Researcher: The target is an Actinomycetes TetR family transcriptional regulator: MPDGLRERKKTELRDRLSLTTVLLATERGLANVRVEDIVERVGVSRRTFSNYFASKEDAIADRHVQRAWEAAEALRARPAEEPLWEAVTAAIVVPYLSRSGAGAAKSKEDQDSLIAMLSEPDMQSAVARGMRAATDVLADAIAERLGTDPAVDIHPRLVANAALSTQLLTVEFWLRTDPPGELLPLLRDAFDRLGAGFGESADRHPNHHSPEEEQH

The starting minibinder is: MEISEEEIEELFDEYMGEFQEFIEEILADEYEKENEDDDSDDDDEDYRDRRARIISLVMFIYNII

This is the structural model for those sequences.
């Protein structure tokens, strides 16, 4: 397991392009970033960039896909008997654990910088594309855990979408909180609420509980 | 044995540390090239402060976005 994760962790050109795009957007504002600047800093051609990303915004939004890979690996490491929602939500928060302690939400200026970047229409479109791709990554890991085929069973994708959409909404809410609280308690609270369902609405069947099948 | 949650967290921290090192190398290289013919040592402290702030903000954005 550690060897497989370490092999995937090798810095790929894709990830270097993504991170360099974030760097340039941070330095000069996203609107002032050209693909030519990105590829010059990394030392590759514009064609190489285009092989990975349709736009600078997609390069930044790729972080959602990278984080979904991290969550998928964490999910595969969770105990098999753990309830699905608990396993998935615990896996999704792993990318935030130690990173959120180091520099997350240290200043209002940092929060405002990220909010400004995320508010750009082209960035919002790229995030939507990235979130769909991220959902596919996490859904595959959930389907693997459940032993189901995501091509014919909606459940893995439904769970992945619910978890990732909740995570995105919670982070966006947190970014606008002033003064900011801690992100992880907010994420866990949001997941707990969703895992509890919408009790009054969701549990209307008279014979909801399933009787135990024959034991051998 | 199986990988613990702590081991997974450590591997992800190492992964993000490699990204931070990459950004630090790019910024250091860019500064050296832009200032090959410049002579002022007084500007280095101001540059270092801006560099540290940029790195901190990049890592915040990259971790949160």
């Amino acid at each position: 397991m550690p060897d497989g994760l370490r092999e995937r962790k090798k810095t790929e050109l894709r990830d270097r392009l993504s991170l360099t795009t974030v760097l340039l957007a941070t330095e000069r504002g996203l609107a002032n970033v050209r693909v030519e600047d990105i590829v010059e800093r990394v030392g590759v051609s514009r064609r190489t960039f285009s092989n990975y990303f349709a736009s600078k915004e997609d390069a930044i939004a790729d972080r959602h896909v990278q984080r979904a890979w991290e969550a998928a690996e964490a999910l595969r490491a969770r105990p098999a008997e753990e309830p699905l929602w608990e396993a998935v939500t615990a896996a999704i928060v792993v990318p935030y654990l130690s990173r959120s302690g180091a520099g997350a939400a240290k200043s209002k200026e940092d929060q405002d910088s990220l909010i400004a970047m995320l508010s750009e229409p082209d960035m919002q479109s790229a995030v939507a594309r990235g979130m769909r791709a991220a959902t596919d990554v996490l859904a595959d890991a959930i389907a693997e855990r459940l032993g189901t085929d995501p091509a014919v069973d909606i459940h893995p994708r439904l769970v992945a979408n619910a978890a990732l959409s909740t995570q995105l909404l919670t982070v966006e809410f947190w970014l606008r909180t002033d003064p900011p609280g801690e992100l992880l308690p907010l994420l866990r609270d949001a997941f707990d609420r969703l895992g509890a369902g919408f009790g009054e609405s969701a549990d209307r069947h008279p014979n909801h509980h399933s009787p135990e099948e024959e034991q051998h | 044995m199986e990988i613990s949650e702590e081991e997974i967290e450590e591997l992800f921290d190492e992964y993000m540390g490699e990204f931070q090192e990459f950004i630090e190398e790019i910024l250091a290289d860019e500064y050296e090239k832009e200032n090959e013919d410049d002579d002022s040592d007084d500007d280095d402290e101001d540059y270092r402060d801006r560099r540290a702030r940029i790195i901190s903000l990049v890592m915040f954005i990259y971790n949160i976005i």

Where do they meet?

Modeller: The binder's two helices cover a hydrophobic patch around target L19, V22 and L23. The first extends to target R78, while the second ends near target R67, L114 and W174. All structures and outcomes here are predictions, with no binding measurements behind them. Each design is compared with the best so far, the reference.

Researcher: Binder L27 rests on target L23. What about L to H at position 27?

Modeller: Predicted affinity decreases sharply, and no reliable pose emerges. Histidine is probably too polar for this patch.

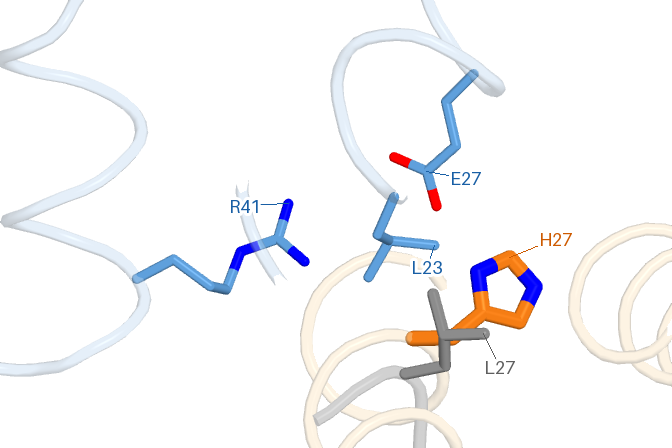
L to H at position 27 (old side chain gray, new orange), with target L23, E27 and R41 in blue. Throughout, dashed lines are the polar contacts of just the one model drawn; the text goes by what most predictions agree on, which may be fewer bonds.

Researcher: And I to L at position 23 with F to W at position 60? Binder I23 touches target L19 and L23; F60 meets target A105, D110, Q111, L114 and W174.

Modeller: This design outperforms in silico and becomes the reference. The leucine keeps both contacts, while W60 lies against target K106, L114, W174 and L175. The larger ring may fit better, though neither swap is isolated.

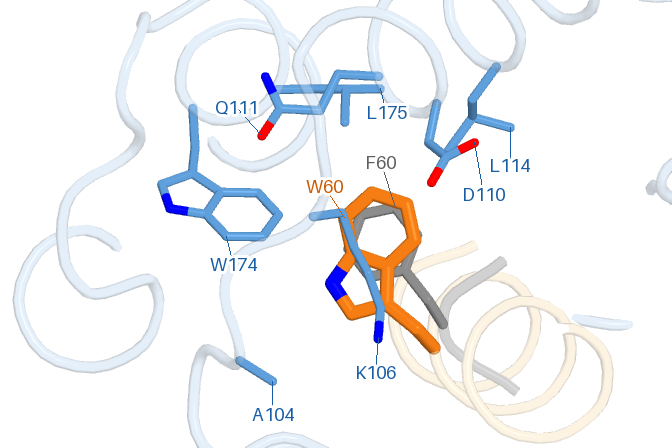
F to W at position 60, with target K106, L114, W174 and L175.

Researcher: Binder F19 touches target D15 and L19, and F22 touches target R16. What about F to N at position 19 with F to W at position 22?

Modeller: Predicted affinity holds level, so the reference stays. N19 retains only target L19, and W22 still meets target R16. Both swaps may be tolerated, or their effects may cancel.

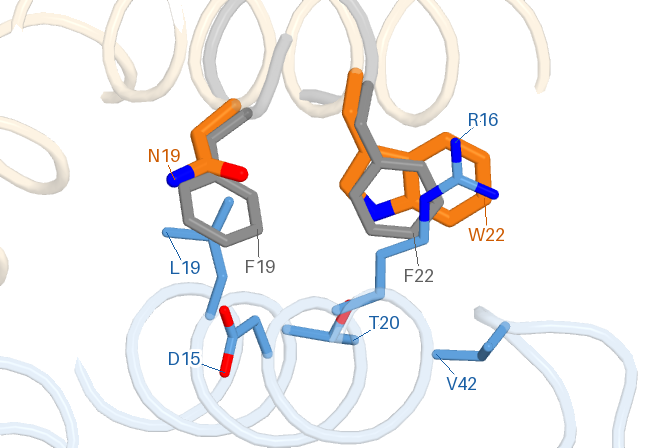
F to N at position 19 and F to W at position 22, with target D15, R16 and L19.

Researcher: What if that same F19 changes alone, F to L at position 19?

Modeller: Predicted affinity increases, making this the reference. Leucine keeps target D15 and L19 and adds target T11. Its branched shape may suit this surface better than a flat ring.

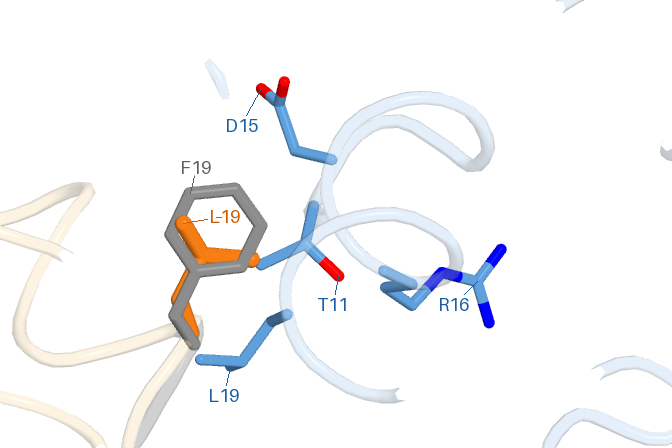
F to L at position 19, with target T11, D15 and L19.

Researcher: Binder I26 leans on target L23. How does I to E at position 26 fare?

Modeller: It gives a predicted loss. E26 contacts target R41 instead, without a salt bridge. Charge beside the hydrophobic patch is probably costly.

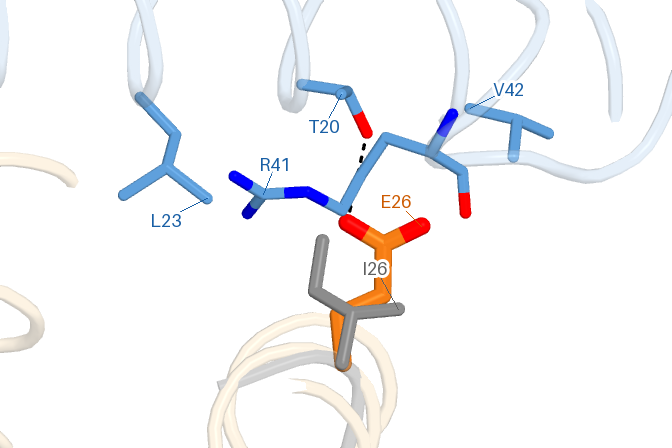
I to E at position 26, with target L23 and R41.

Researcher: Consider F to D at position 12 with I to L at position 65. Binder F12 covers target E70, E73 and V94; I65 touches target I60, its backbone hydrogen-bonding to target H64 and R67.

Modeller: The pair underperforms in silico. D12 loses the ring's packing and sits near target E70, where like charges may repel. L65 shifts to target R63 and L118, keeping only the R67 bond.

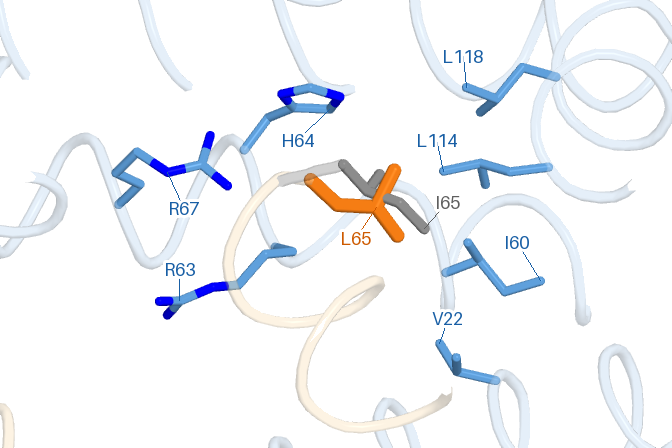
I to L at position 65, with target I60, R63, R67 and L118.

Researcher: Binder I64 nestles against target L114, W174 and L175. What about I to N at position 64?

Modeller: Predicted affinity is essentially unchanged. N64 touches target W174 and L183, suggesting this position does not require a hydrophobic side chain.

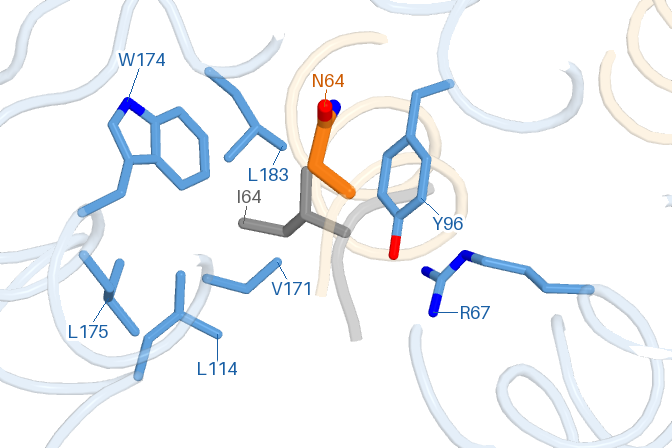
I to N at position 64, with target L114, W174 and L183.

Researcher: Suppose I to N at position 64 joins I to M at position 26, where isoleucine touches target L23.

Modeller: The design ties the reference in silico. N64 keeps target W174, and M26 moves to target R41. Methionine also leaves target L23, so glutamate's charge looks the likelier cause of that earlier loss.

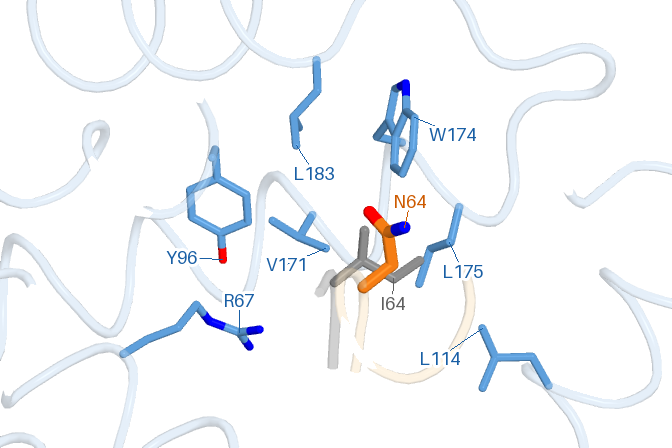
I to N at position 64, with target L114, W174 and L175.

Researcher: Binder I8 contacts target A74. What does I to L at position 8 do?

Modeller: There is no clear predicted change. L8 adds target E73, but the two similar side chains seem interchangeable.

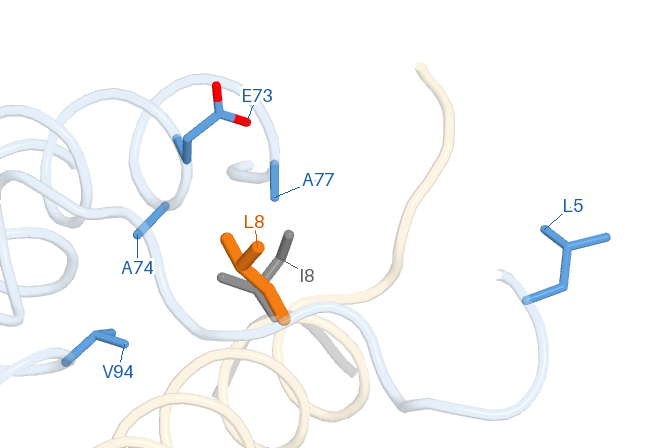
I to L at position 8, with target E73 and A74.

Researcher: And M to K at position 59 with N to F at position 63? Binder M59 touches target L19 and S100; N63 hydrogen-bonds to target R67 and the S100 backbone.

Modeller: The predicted loss is large. K59 only grazes target S100 and G101. F63 keeps its backbone bond to target R67 and meets target Y96 and G101, but loses the S100 bond. Lost packing, lost hydrogen bonding or both could be responsible.

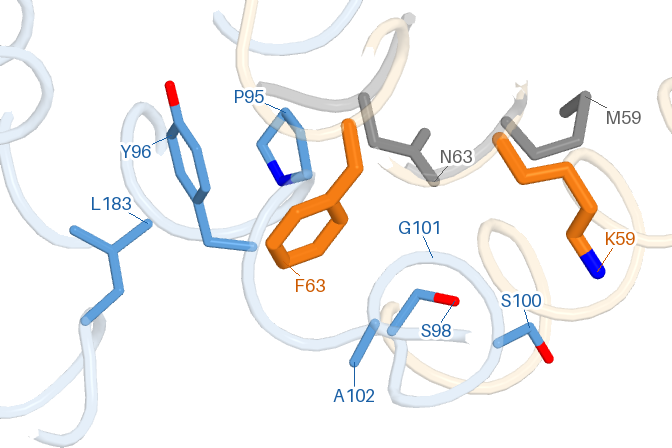
M to K at position 59 and N to F at position 63, with target Y96, S100 and G101.

Researcher: Binder L11 has no consistent target contact. What about L to K at position 11?

Modeller: Predicted affinity stays about the same. K11 forms a salt bridge with target E73, perhaps worth little because water competes for both charges.

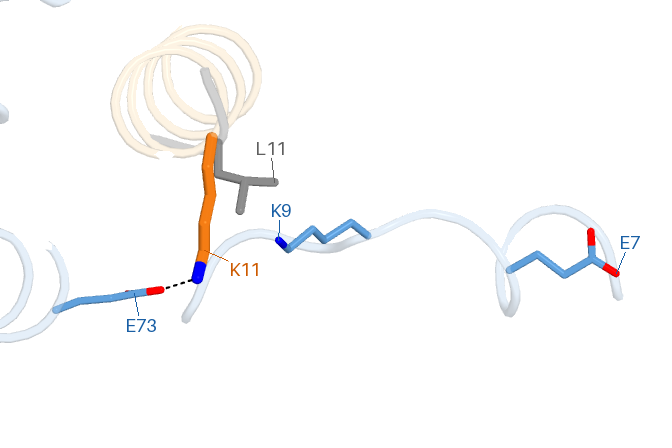
L to K at position 11, with target E73.

Researcher: Take I to Y at position 26 with E to Y at position 30. Binder I26 touches target L23, and E30 salt-bridges target R41.

Modeller: Predicted affinity decreases. Y26 merely brushes target R41, and Y30 lies against it without the charge pairing. The rings probably compensate poorly for the contacts they replace.

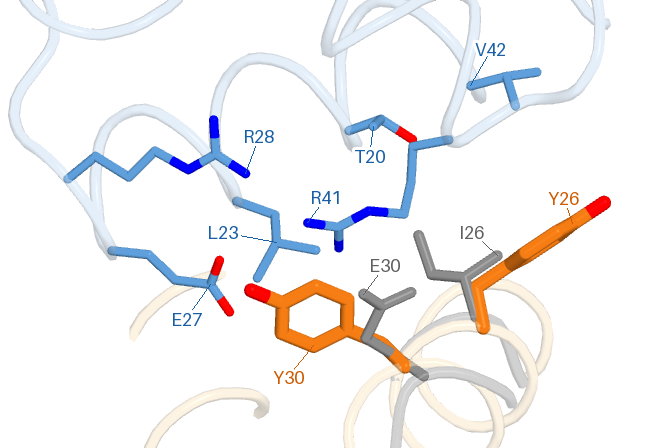
I to Y at position 26 and E to Y at position 30, with target L23 and R41.

Researcher: Binder E5 salt-bridges target R78. What about E to D at position 5, plus I to N at position 64 beside target L114, W174 and L175?

Modeller: The result is a predicted tie. N64 retains target W174, and D5 preserves the bridge, so the shorter acid apparently suffices.

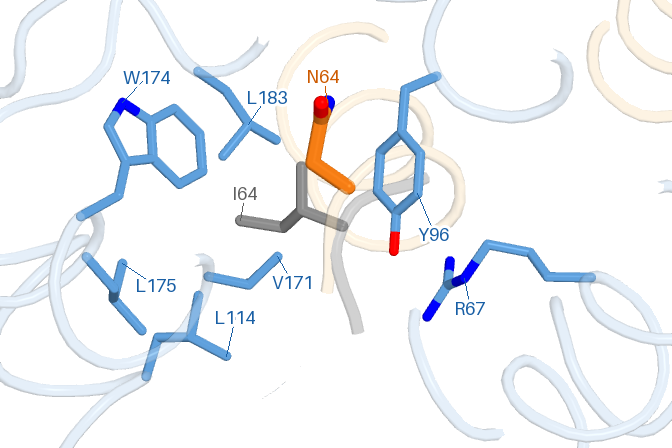
I to N at position 64, with target L114, W174 and L175.

Researcher: Binder I26 and L27 both touch target L23. What follows I to V at position 26 with L to P at position 27?

Modeller: This design underperforms in silico. V26 touches target L23 and R41, while P27 trades its packing for a backbone hydrogen bond to R41. Proline may also distort the helix.

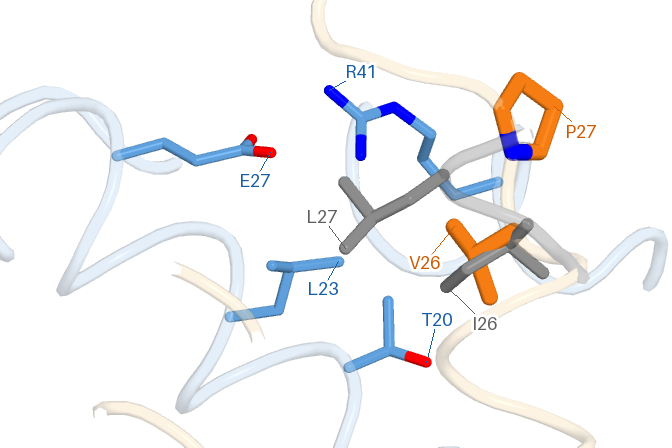
I to V at position 26 and L to P at position 27, with target L23 and R41.

Researcher: What about I to L at position 65 alone, where isoleucine meets target I60, H64 and R67?

Modeller: Predicted affinity holds steady. L65 again meets target R63 and L118 and keeps the R67 bond. That points to binder D12 as the likely problem in the earlier pair.

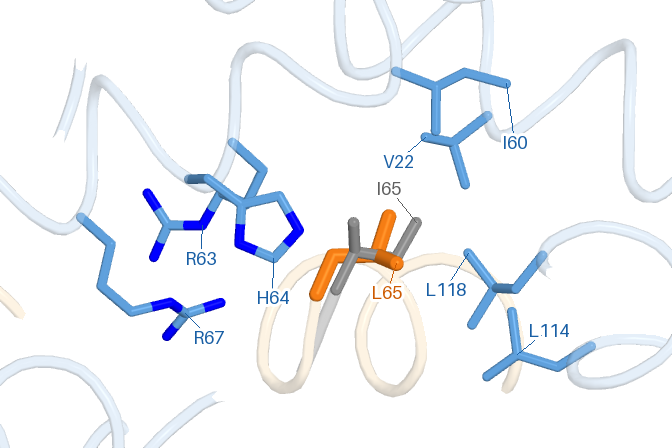
I to L at position 65, with target R63, R67 and L118.

Researcher: Binder V58 sits against target L23 and T26. And V to D at position 58?

Modeller: A large predicted loss follows, with no dependable bound arrangement. Burying a charge against that patch is the likely cost.

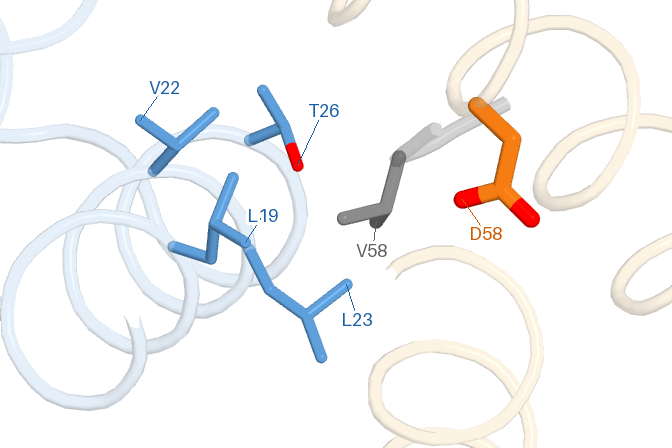
V to D at position 58, with target L23 and T26.

Researcher: What about combining I to L at position 8, beside target A74, with L to K at position 11, which lacks a steady partner?

Modeller: Together they match the reference in silico. Both reach target E73, K11 through a salt bridge, but these contacts again seem to add little.

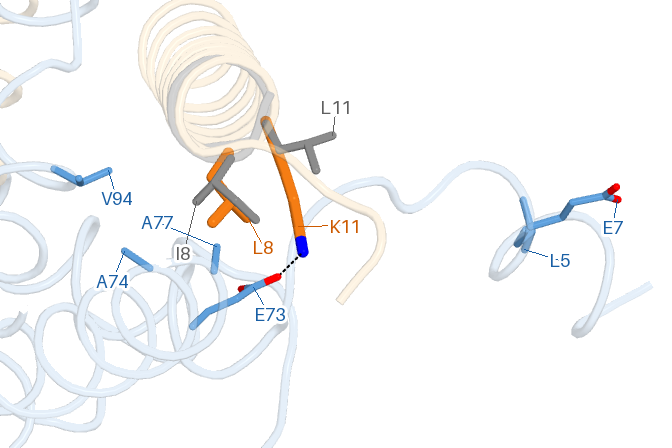
I to L at position 8 and L to K at position 11, with target E73 and A74.

Researcher: And L to K at position 57 with N to K at position 63? Binder L57 touches target T26, K106 and D110; N63 bonds to target R67 and S100.

Modeller: Predicted affinity is about level. K57 keeps target T26, salt-bridges target D110 and hydrogen-bonds to target S113. K63 keeps the R67 bond but exchanges target S100 for A102. Gains and losses may balance.

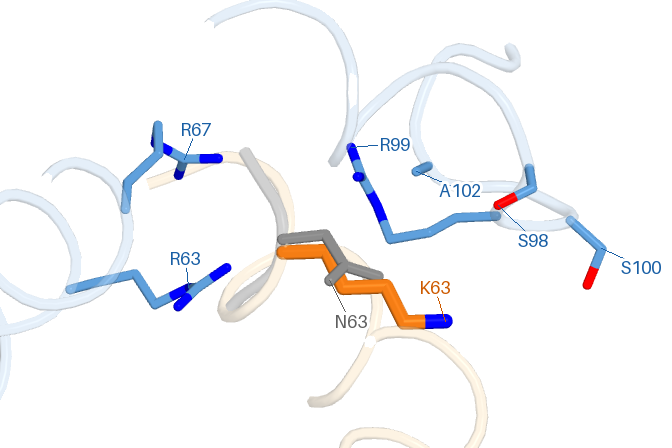
N to K at position 63, with target R67, S100 and A102.

Researcher: Which design is best overall?

Modeller: The one carrying I to L at position 23, F to W at position 60 and F to L at position 19. It far outperforms the start in silico, with a confidently modelled interface: MEISEEEIEELFDEYMGELQEFLEEILADEYEKENEDDDSDDDDEDYRDRRARIISLVMWIYNII

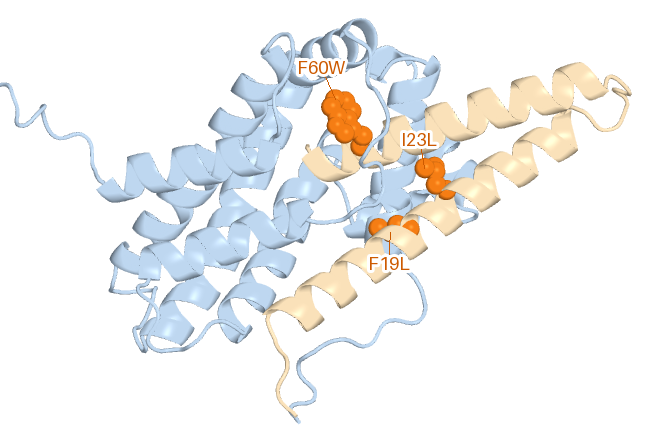
The final complex, target pale blue and binder pale orange, with changed side chains as orange spheres.

Researcher: What does this target want from a binder?

Modeller: The predictions favor hydrophobic side chains at binder positions 27 and 58 against target L23, leucine at 19, and leucine at 23 together with tryptophan at 60. They also favor keeping binder F12, the M59 and N63 pair, and an uncharged aliphatic residue at 26 alongside E30.

Binder positions 5, 8, 11, 64 and 65 tolerate the swaps tried, and extra salt bridges bring no predicted gain. The predictions argue against acids at 12, 26 and 58, histidine or probably proline at 27, and paired tyrosines at 26 and 30.